# Tuning a minibinder against SixA

The target is phosphohistidine phosphatase SixA from Candidatus Altarchaeales.

Target sequence: MEIYIVRHGEALERDIDELRELSEKGKKQAKKAGEKLKNLNVTVDEIFSSTLTRAIQTAKIIAKELRFEKEIKITGLLNPLANPDEILNHLNYIDKDKILLVGHQPFLGNLLQGFGIFDIEIKKGNLCRIEIKDRKCEKLI

Starting binder: QKRPMTKEEFDKAYAKLKAVAERMLKHVEAAEAKGEYSPEFAEVEKLSYKGLIPKFDKAYEQGNYAAIEYYLDALRN

Backbone model:
């Protein structure tokens, strides 16, 4: 299984944190992540996003770049304070080979730590590939 | 820069954390009622947010400024 993780793009400041939308810079960051995957000829079987607007918008922009025509799966298992073990357990159940996860820090860093990976900084719009079997992570952006 | 929160900021941060968890629970309930979430998915989501509330309460009761700040920053990231 290969897992691609993306931290959502830069978001605007709003009174209701979960409804904060991507800035224009954030939209460009999401598009760049999608373009990187397209240029690498990456196809994904599923796209999962947190329930927060900025993550959903990031996922939709990437899906458009990849011409991903299936429904994006929205889950609180990727929300900022979620336990990474819960999404990993779900992914083991669905038996898919290539998965994209759109999420947040520190959640994505905590996910990597579960594989013994500590030295990767994940900025907004950054994209990483995780090879589960080898417990390896490559930063693509 | 990371200056210490005031007591007022700490109280407001705690109130904000509780409000976010409560709004997210209401969202899950509404999505389940509309058939947008399956009952199984909705139950997992509700348990996740219900599990956060005691953590926020405990950190607040202990006067744990660092924990409340961490939770607030996590929600904003």
């Amino acid at each position: 299984m290969e897992i691609y993780i993306v931290r959502h793009g830069e978001a605007l400041e709003r009174d209701i944190d979960e409804l904060r939308e991507l800035s224009e810079k954030g939209k460009k960051q999401a598009k760049k992540a999608g373009e990187k995957l397209k240029n690498l000829n990456v196809t994904v079987d599923e796209i999962f996003s947190s329930t927060l607007t900025r993550a959903i918008q990031t996922a939709k922009i990437i899906a458009k770049e990849l011409r991903f025509e299936k429904e994006i799966k929205i889950t609180g298992l990727l929300n900022p304070l979620a336990n990474p073990d819960e999404i990993l357990n779900h992914l083991n159940y669905i038996d898919k080979d290539k998965i994209l996860l759109v999420g947040h820090q520190p959640f994505l860093g905590n996910l990597l730590q579960g594989f013994g990976i500590f030295d990767i900084e994940i900025k907004k719009g950054n994209l990483c590939r995780i090879e589960i079997k080898d417990r390896k992570c490559e930063k693509l952006i | 820069q990371k200056r210490p929160m005031t007591k007022e900021e700490f109280d407001k941060a705690y109130a904000k954390l509780k409000a976010v968890a409560e709004r997210m629970l209401k969202h899950v309930e509404a999505a389940e009622a509309k058939g947008e979430y399956s009952p199984e998915f909705a139950e997992v989501e509700k348990l996740s947010y219900k599990g956060l509330i005691p953590k926020f309460d405990k950190a607040y009761e202990q006067g744990n400024y660092a924990a409340i700040e961490y939770y607030l920053d996590a929600l904003r990231n």

All structures and outcomes here are computed predictions, and real binding may differ.

## p.Arg23Met and p.Arg76Glu

Q: Binder Arg23 (helix 1) and Arg76 (helix 3) form salt bridges with target Glu18 and Glu13, respectively. Is the target predicted to be bound less tightly after these swaps?

A: Yes, far less tightly, and the mutant cannot be placed reliably. Losing two positive charges and adding a negative one probably suits this acidic loop poorly.

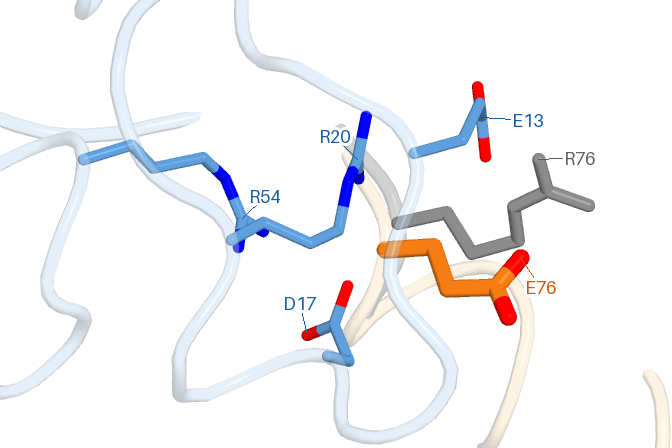
The p.Arg76Glu swap near target Glu13, Asp17 and Arg20, with the old side chain gray, the new one orange and target residues blue. In every panel, a dashed line is a polar contact in that particular model; the description keeps to bonds found in a majority of the models.

## p.Phe41Leu and p.Arg76Lys

Q: Binder Phe41 (helix 2) rests on target Thr75, while Arg76 pairs with target Glu13. Would ordering this mutant give me a better predicted binder?

A: No, an equivalent one, so the baseline stays. Leu41 leans on target Leu77 instead. Lys76 keeps a backbone hydrogen bond to target Arg20 but drops the salt bridge, which may be dispensable.

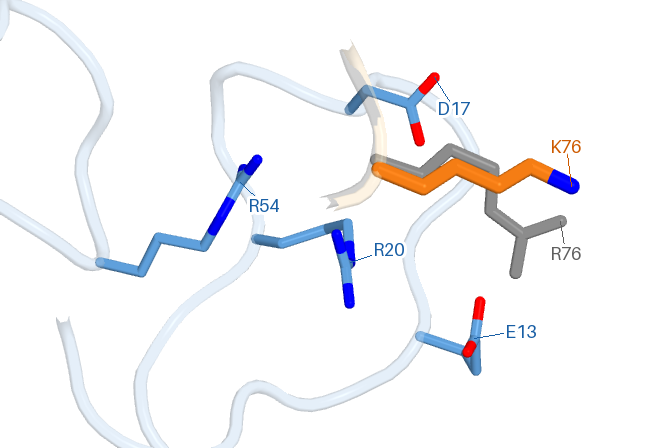
The p.Arg76Lys swap beside target Glu13, Asp17 and Arg20.

## p.Tyr37Gln and p.Asn77Trp

Q: The binder's loop residue Tyr37 grazes target Ile74, and its terminal Asn77 makes backbone hydrogen bonds to target His8, Arg54 and His104. Does the mutant bind better in the prediction?

A: No, much worse, with no trustworthy placement. Tryptophan may be too bulky for that polar pocket.

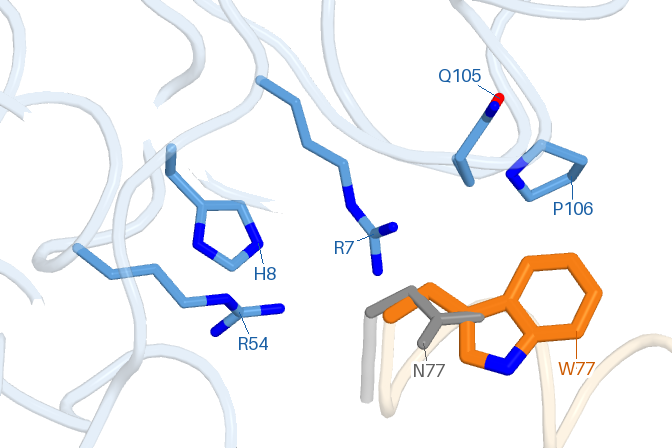
The p.Asn77Trp swap near target Arg7, His8 and Arg54.

## p.Leu52Asn and p.Tyr71His

Q: Binder Leu52 (helix 2) and Tyr71 (helix 3) both press against target Leu81. Plainly, are these swaps expected to help or harm binding?

A: They harm it, and the binding mode becomes uncertain. More polar side chains likely make a poorer cover for the greasy target leucine.

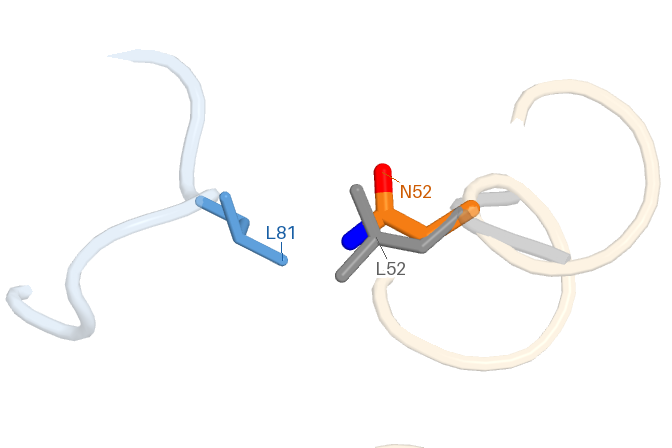
The p.Leu52Asn swap beside target Leu81.

## p.Ala31Lys, p.Phe41Gln, p.Val44Ile and p.Leu72Tyr

Q: In helix 2, binder Phe41 touches target Thr75 and Val44 brushes target Leu77. Binder Ala31 (helix 1) and Leu72 (helix 3) have no lasting target contacts. Should the modelled grip loosen after these swaps?

A: No, it becomes far tighter, and this mutant is the new baseline. Ile44 packs against target Leu77, and Tyr72 hydrogen-bonds to target Asp15 and touches Ile16. Binder Lys16 now engages those last two residues as well, while Lys31 and Gln41 make no stable contact. Longer side chains at 44 and 72 plausibly close gaps, though no swap is tested alone.

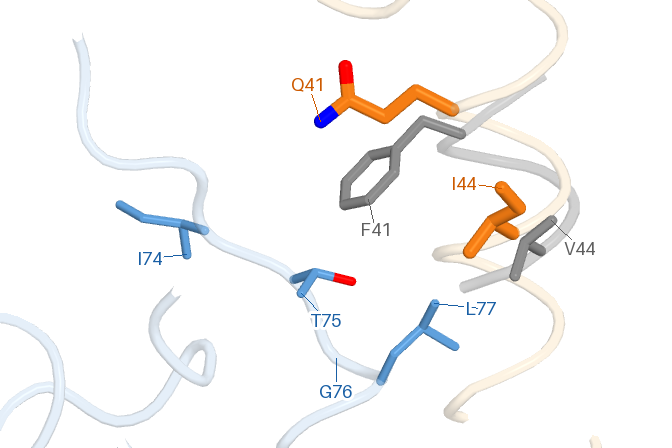
The p.Phe41Gln and p.Val44Ile swaps near target Thr75 and Leu77.

## p.Lys16Glu, p.Leu17Tyr, p.Val20Lys and p.Tyr71Val

Q: In helix 1, binder Lys16, Leu17 and Val20 gather around target Ile16, with Lys16 also salt-bridging target Asp15. Binder Tyr71 covers target Leu81. Would I get a better predicted binder by ordering this?

A: No, a far worse one that lacks a dependable placement. Glu16 may repel target Asp15, and the other swaps probably disturb two hydrophobic patches.

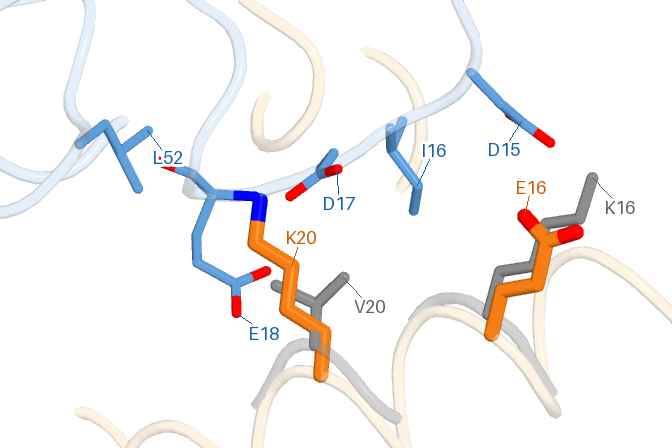
The p.Lys16Glu and p.Val20Lys swaps, laid onto the baseline's pose, near target Asp15 and Ile16.

## p.Tyr49Ala and p.Lys58Leu

Q: In helix 2, binder Tyr49 hydrogen-bonds to target Thr51 and Asn79, while Lys58 has no regular target partner. Is the mutant computed to bind better?

A: Yes, better, and both swaps carry forward. Neither new residue holds a contact, but binder Ser48 gains a hydrogen bond to the backbone of target Gly76, while binder Leu75 leaves target Leu81. Removing the ring may let helix 2 settle differently, though the contacts don't fully explain the gain.

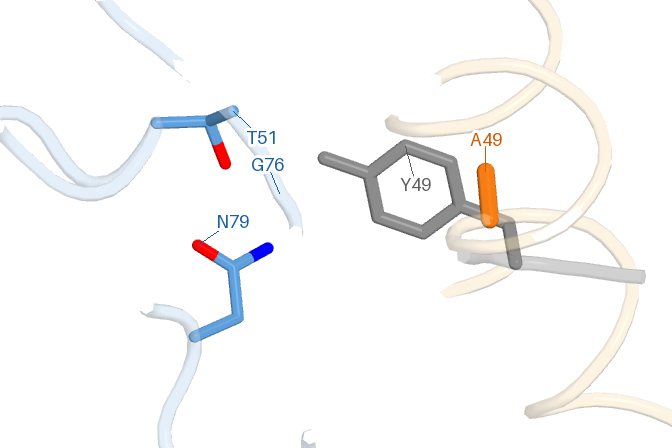
The p.Tyr49Ala swap near target Thr51, Gly76 and Asn79.

## p.Tyr70Ile and p.Ala74Arg

Q: In helix 3, binder Tyr70 and Ala74 both lie against target Leu81 and Pro106. Simply put, do these swaps help or harm predicted binding?

A: They harm it. Arg74 keeps both contacts, but Ile70 holds neither, perhaps because it is too short. Binder Lys16 lets go of target Asp15 and Ile16, and binder Arg76 pairs with target Asp17 but nears the like-charged Arg20.

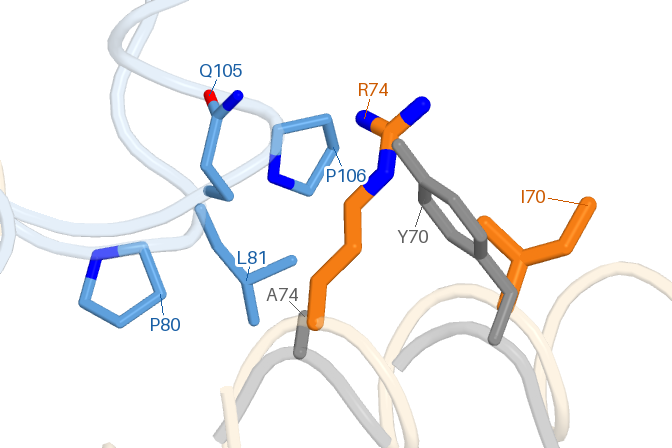
The p.Ala74Arg and p.Tyr70Ile swaps beside target Leu81 and Pro106.

## p.Pro54Lys and p.Asn77Glu

Q: Binder Pro54 (helix 2) has no lasting target contact, and Asn77 now makes just a backbone hydrogen bond to target His8. Do we expect weaker binding after these swaps?

A: No, tighter, making this the baseline. Glu77 salt-bridges target Arg7, hydrogen-bonds with His8, Arg54 and Gln105, and rests against His104. A carboxylate plausibly suits this basic pocket. Lys54 makes no steady contact, although replacing a proline could also stabilize its helix.

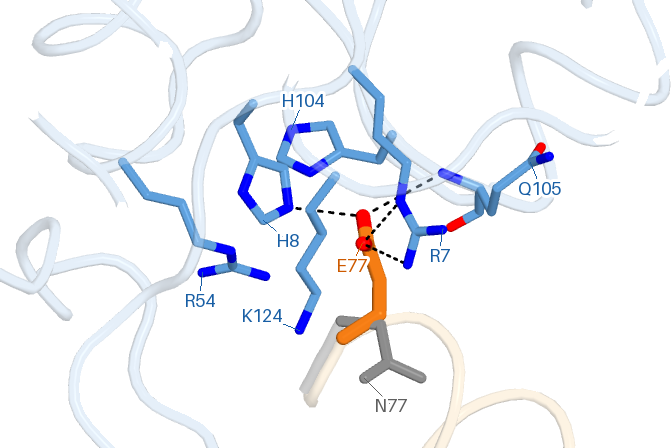
The p.Asn77Glu swap among target Arg7, His8, Arg54, His104 and Gln105.

## p.Ile44Val, p.Leu52Lys, p.Tyr71Phe and p.Glu77Asn

Q: Binder Ile44 touches target Leu77, binder Leu52 and Tyr71 cover target Leu81, and Glu77 pairs with target Arg7. Would this order bring a better binder, as modelled?

A: No, a much worse one. Val44 and Phe71 keep their contacts, but Lys52 only skims target Leu81. Asn77 trades the salt bridge for a hydrogen bond, and binder Lys16 disengages. New polar contacts elsewhere apparently cannot compensate.

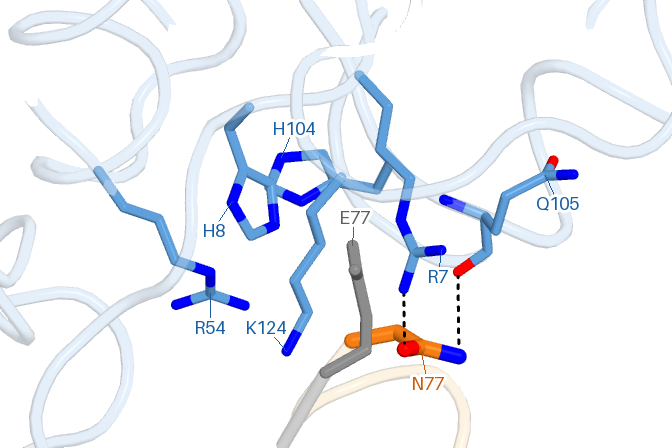
The p.Glu77Asn swap among target Arg7, His8 and Arg54.

## p.Lys16Ser, p.Ile44Met, p.Lys55Arg and p.Phe56Ile

Q: Binder Lys16 holds target Asp15 and Ile16. In helix 2, Ile44 meets target Leu77, Lys55 grazes target Leu81 and Phe56 packs against it. Does predicted binding improve with these swaps?

A: No, it worsens. Met44 keeps its contact and Arg55 hydrogen-bonds to target Leu81's backbone. However, Ser16 and Ile56 lose their partners, probably for lack of reach, and binder Ser48 releases target Gly76.

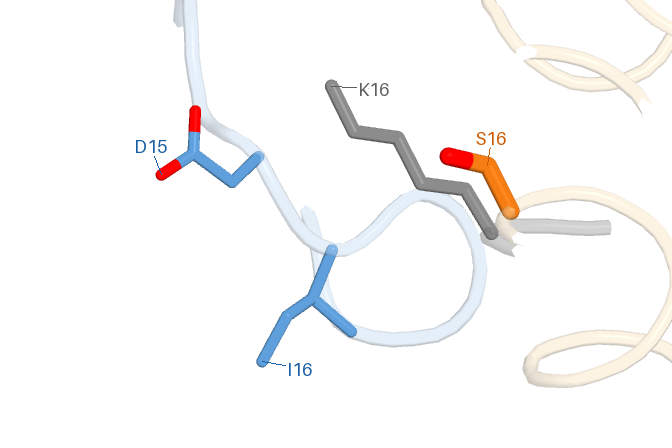
The p.Lys16Ser swap beside target Asp15 and Ile16.

## p.Phe56Leu and p.Glu77Trp

Q: Binder Phe56 sits on target Leu81, and Glu77 occupies the pocket at target Arg7. Tell me directly: is this pair predicted to help or harm binding?

A: It harms. Leu56 loses its contact, and Trp77 retains only a backbone hydrogen bond to target His8. Binder Lys55 and Leu75 pick up target Leu81, but that likely cannot replace the lost polar network.

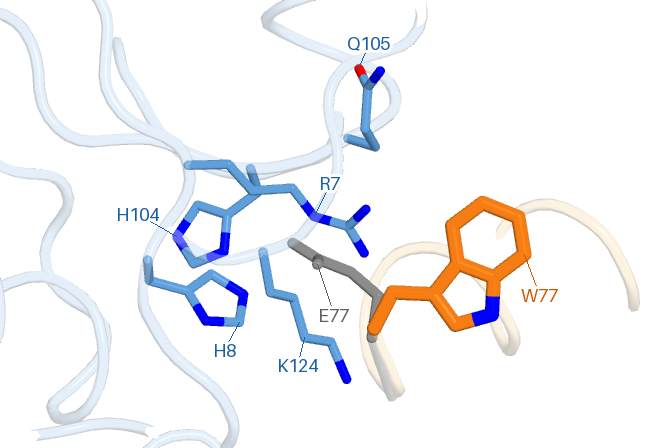
The p.Glu77Trp swap near target Arg7, His8 and His104.

## p.Glu45Leu and p.Glu77Tyr

Q: Binder Glu45 (helix 2) hydrogen-bonds to target Thr75 and the backbone of Gly76, while Glu77 pairs with target Arg7. Will the modelled hold be looser after these swaps?

A: Yes, much looser, and the binder shifts. Leu45 lands on target Thr51, Ile56 and Ile74, Tyr77 touches only target Pro106, and binder Arg23 loses target Glu18. The two glutamates probably help fix the binder's orientation.

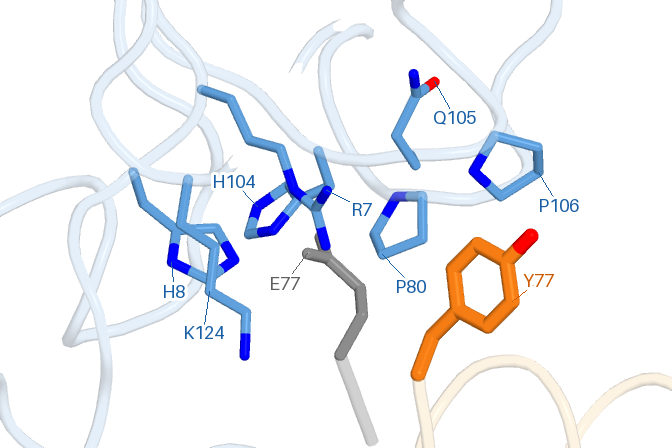
The p.Glu77Tyr swap near target Arg7, His8 and Pro106.

## p.Met24Glu, p.Pro39Leu, p.Lys54Ser and p.Arg76Gln

Q: Binder Met24 (helix 1) rests on target Leu52, and Arg76 contacts target Ile16 and Arg20. Binder Pro39 and Lys54 (helix 2) have no regular target partners. Would ordering this get me a better predicted binder?

A: No, a far worse one. Glu24 hydrogen-bonds to target Asn79 instead, and Gln76 keeps only the backbone bond to target Arg20. Binder Leu17 and Val20 leave target Ile16, suggesting that helix 1 loses its hydrophobic seating.

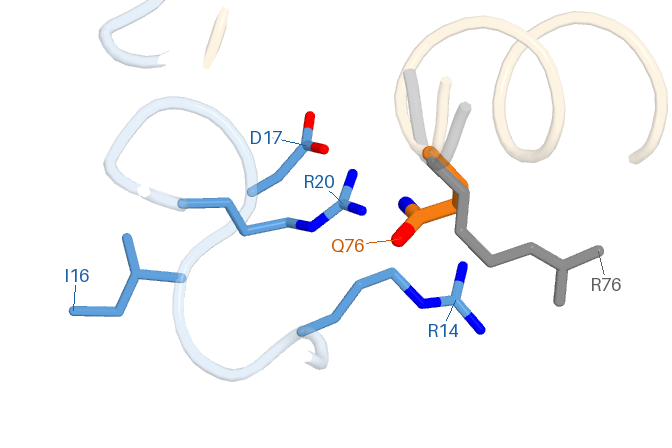
The p.Arg76Gln swap near target Ile16, Asp17 and Arg20.

## p.Glu45Leu and p.Ala74Glu

Q: Binder Glu45 hydrogen-bonds to target Thr75 and Gly76, and Ala74 touches target Leu81. Is binding expected to be better with these swaps?

A: No, far worse. Glu74 still touches target Leu81, but the binder shifts again, with Leu45 on target Thr51, Ile56 and Ile74. Both shifted mutants share p.Glu45Leu, which points to the lost hydrogen bonds without proving it.

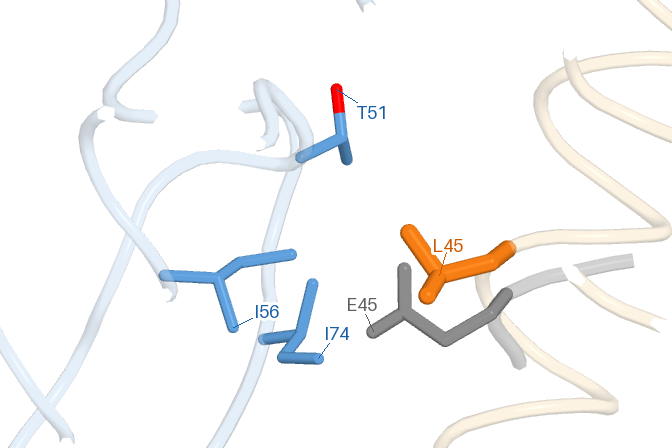
The p.Glu45Leu swap, with the old binder laid onto the new pose, near target Thr51, Ile56 and Ile74.

## p.Ser48Asn, p.Tyr71Arg, p.Leu75Phe and p.Arg76Glu

Q: Binder Ser48 (helix 2) hydrogen-bonds to target Gly76. In helix 3, Tyr71 covers target Leu81, Leu75 touches target Ile16 and Pro80, and Arg76 meets target Ile16 and Arg20. In plain terms, do these swaps help or harm computed binding?

A: They harm it greatly, leaving no credible placement. Crowding at 48 and 75, a charge against target Leu81, or glutamate beside the acidic loop could each contribute.

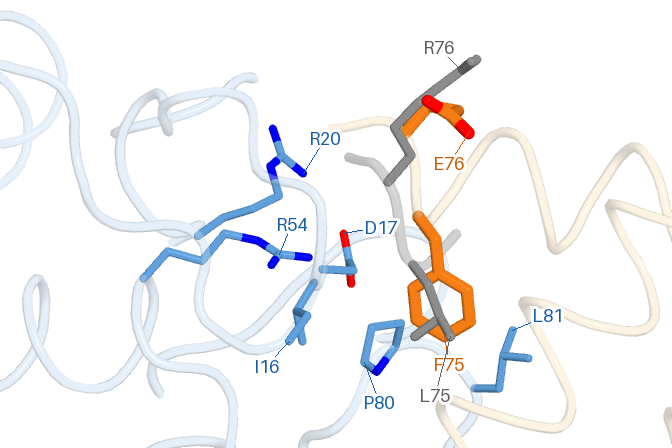
The p.Leu75Phe and p.Arg76Glu swaps near target Ile16, Asp17, Arg20 and Pro80.

## The resulting design

The best design carries p.Ala31Lys, p.Phe41Gln, p.Val44Ile, p.Tyr49Ala, p.Pro54Lys, p.Lys58Leu, p.Leu72Tyr and p.Asn77Glu. It is predicted to bind far better than the starting binder, with a confidently modelled interface.

Final binder: QKRPMTKEEFDKAYAKLKAVAERMLKHVEAKEAKGEYSPEQAEIEKLSAKGLIKKFDLAYEQGNYAAIEYYYDALRE

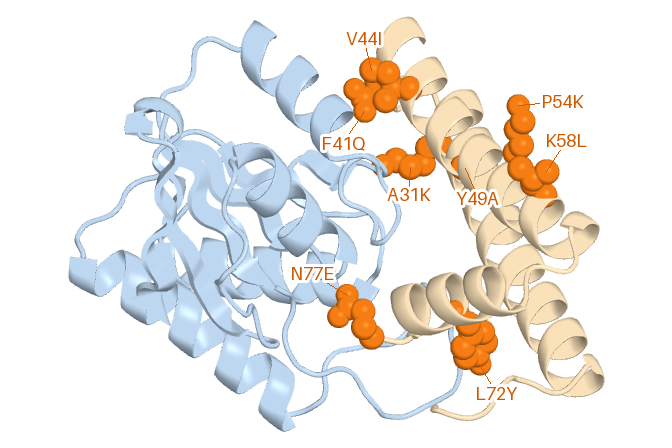
The final complex, with the target pale blue, the binder pale orange and side chains that differ from the start as orange spheres.

## What SixA wants from a binder

Every mutant combines swaps, so single-position preferences are inferences. The predictions favor glutamate at binder position 77, facing target Arg7 and His8. They also favor Glu45 and a small polar Ser48 for hydrogen bonds along target Thr75 and Gly76, with room for a small residue at 49.

On the target's acidic loop, they favor binder Lys16 and Tyr72 at Asp15, binder Arg23 at Glu18, and a positive side chain at 76.

Hydrophobic packing completes the predicted interface. Binder Leu52, Phe56, Tyr71 and Ala74 surround target Leu81, and binder Leu17, Val20 and Leu75 meet target Ile16. Binder Met24, Ile44 and Tyr70 cover target Leu52, Leu77 and Pro106, respectively.

The predictions argue against aromatics at binder position 77, leucine at 45, glutamate at 16 or 76, polar residues at 24 or 52, and smaller side chains at 56, 70 or 71.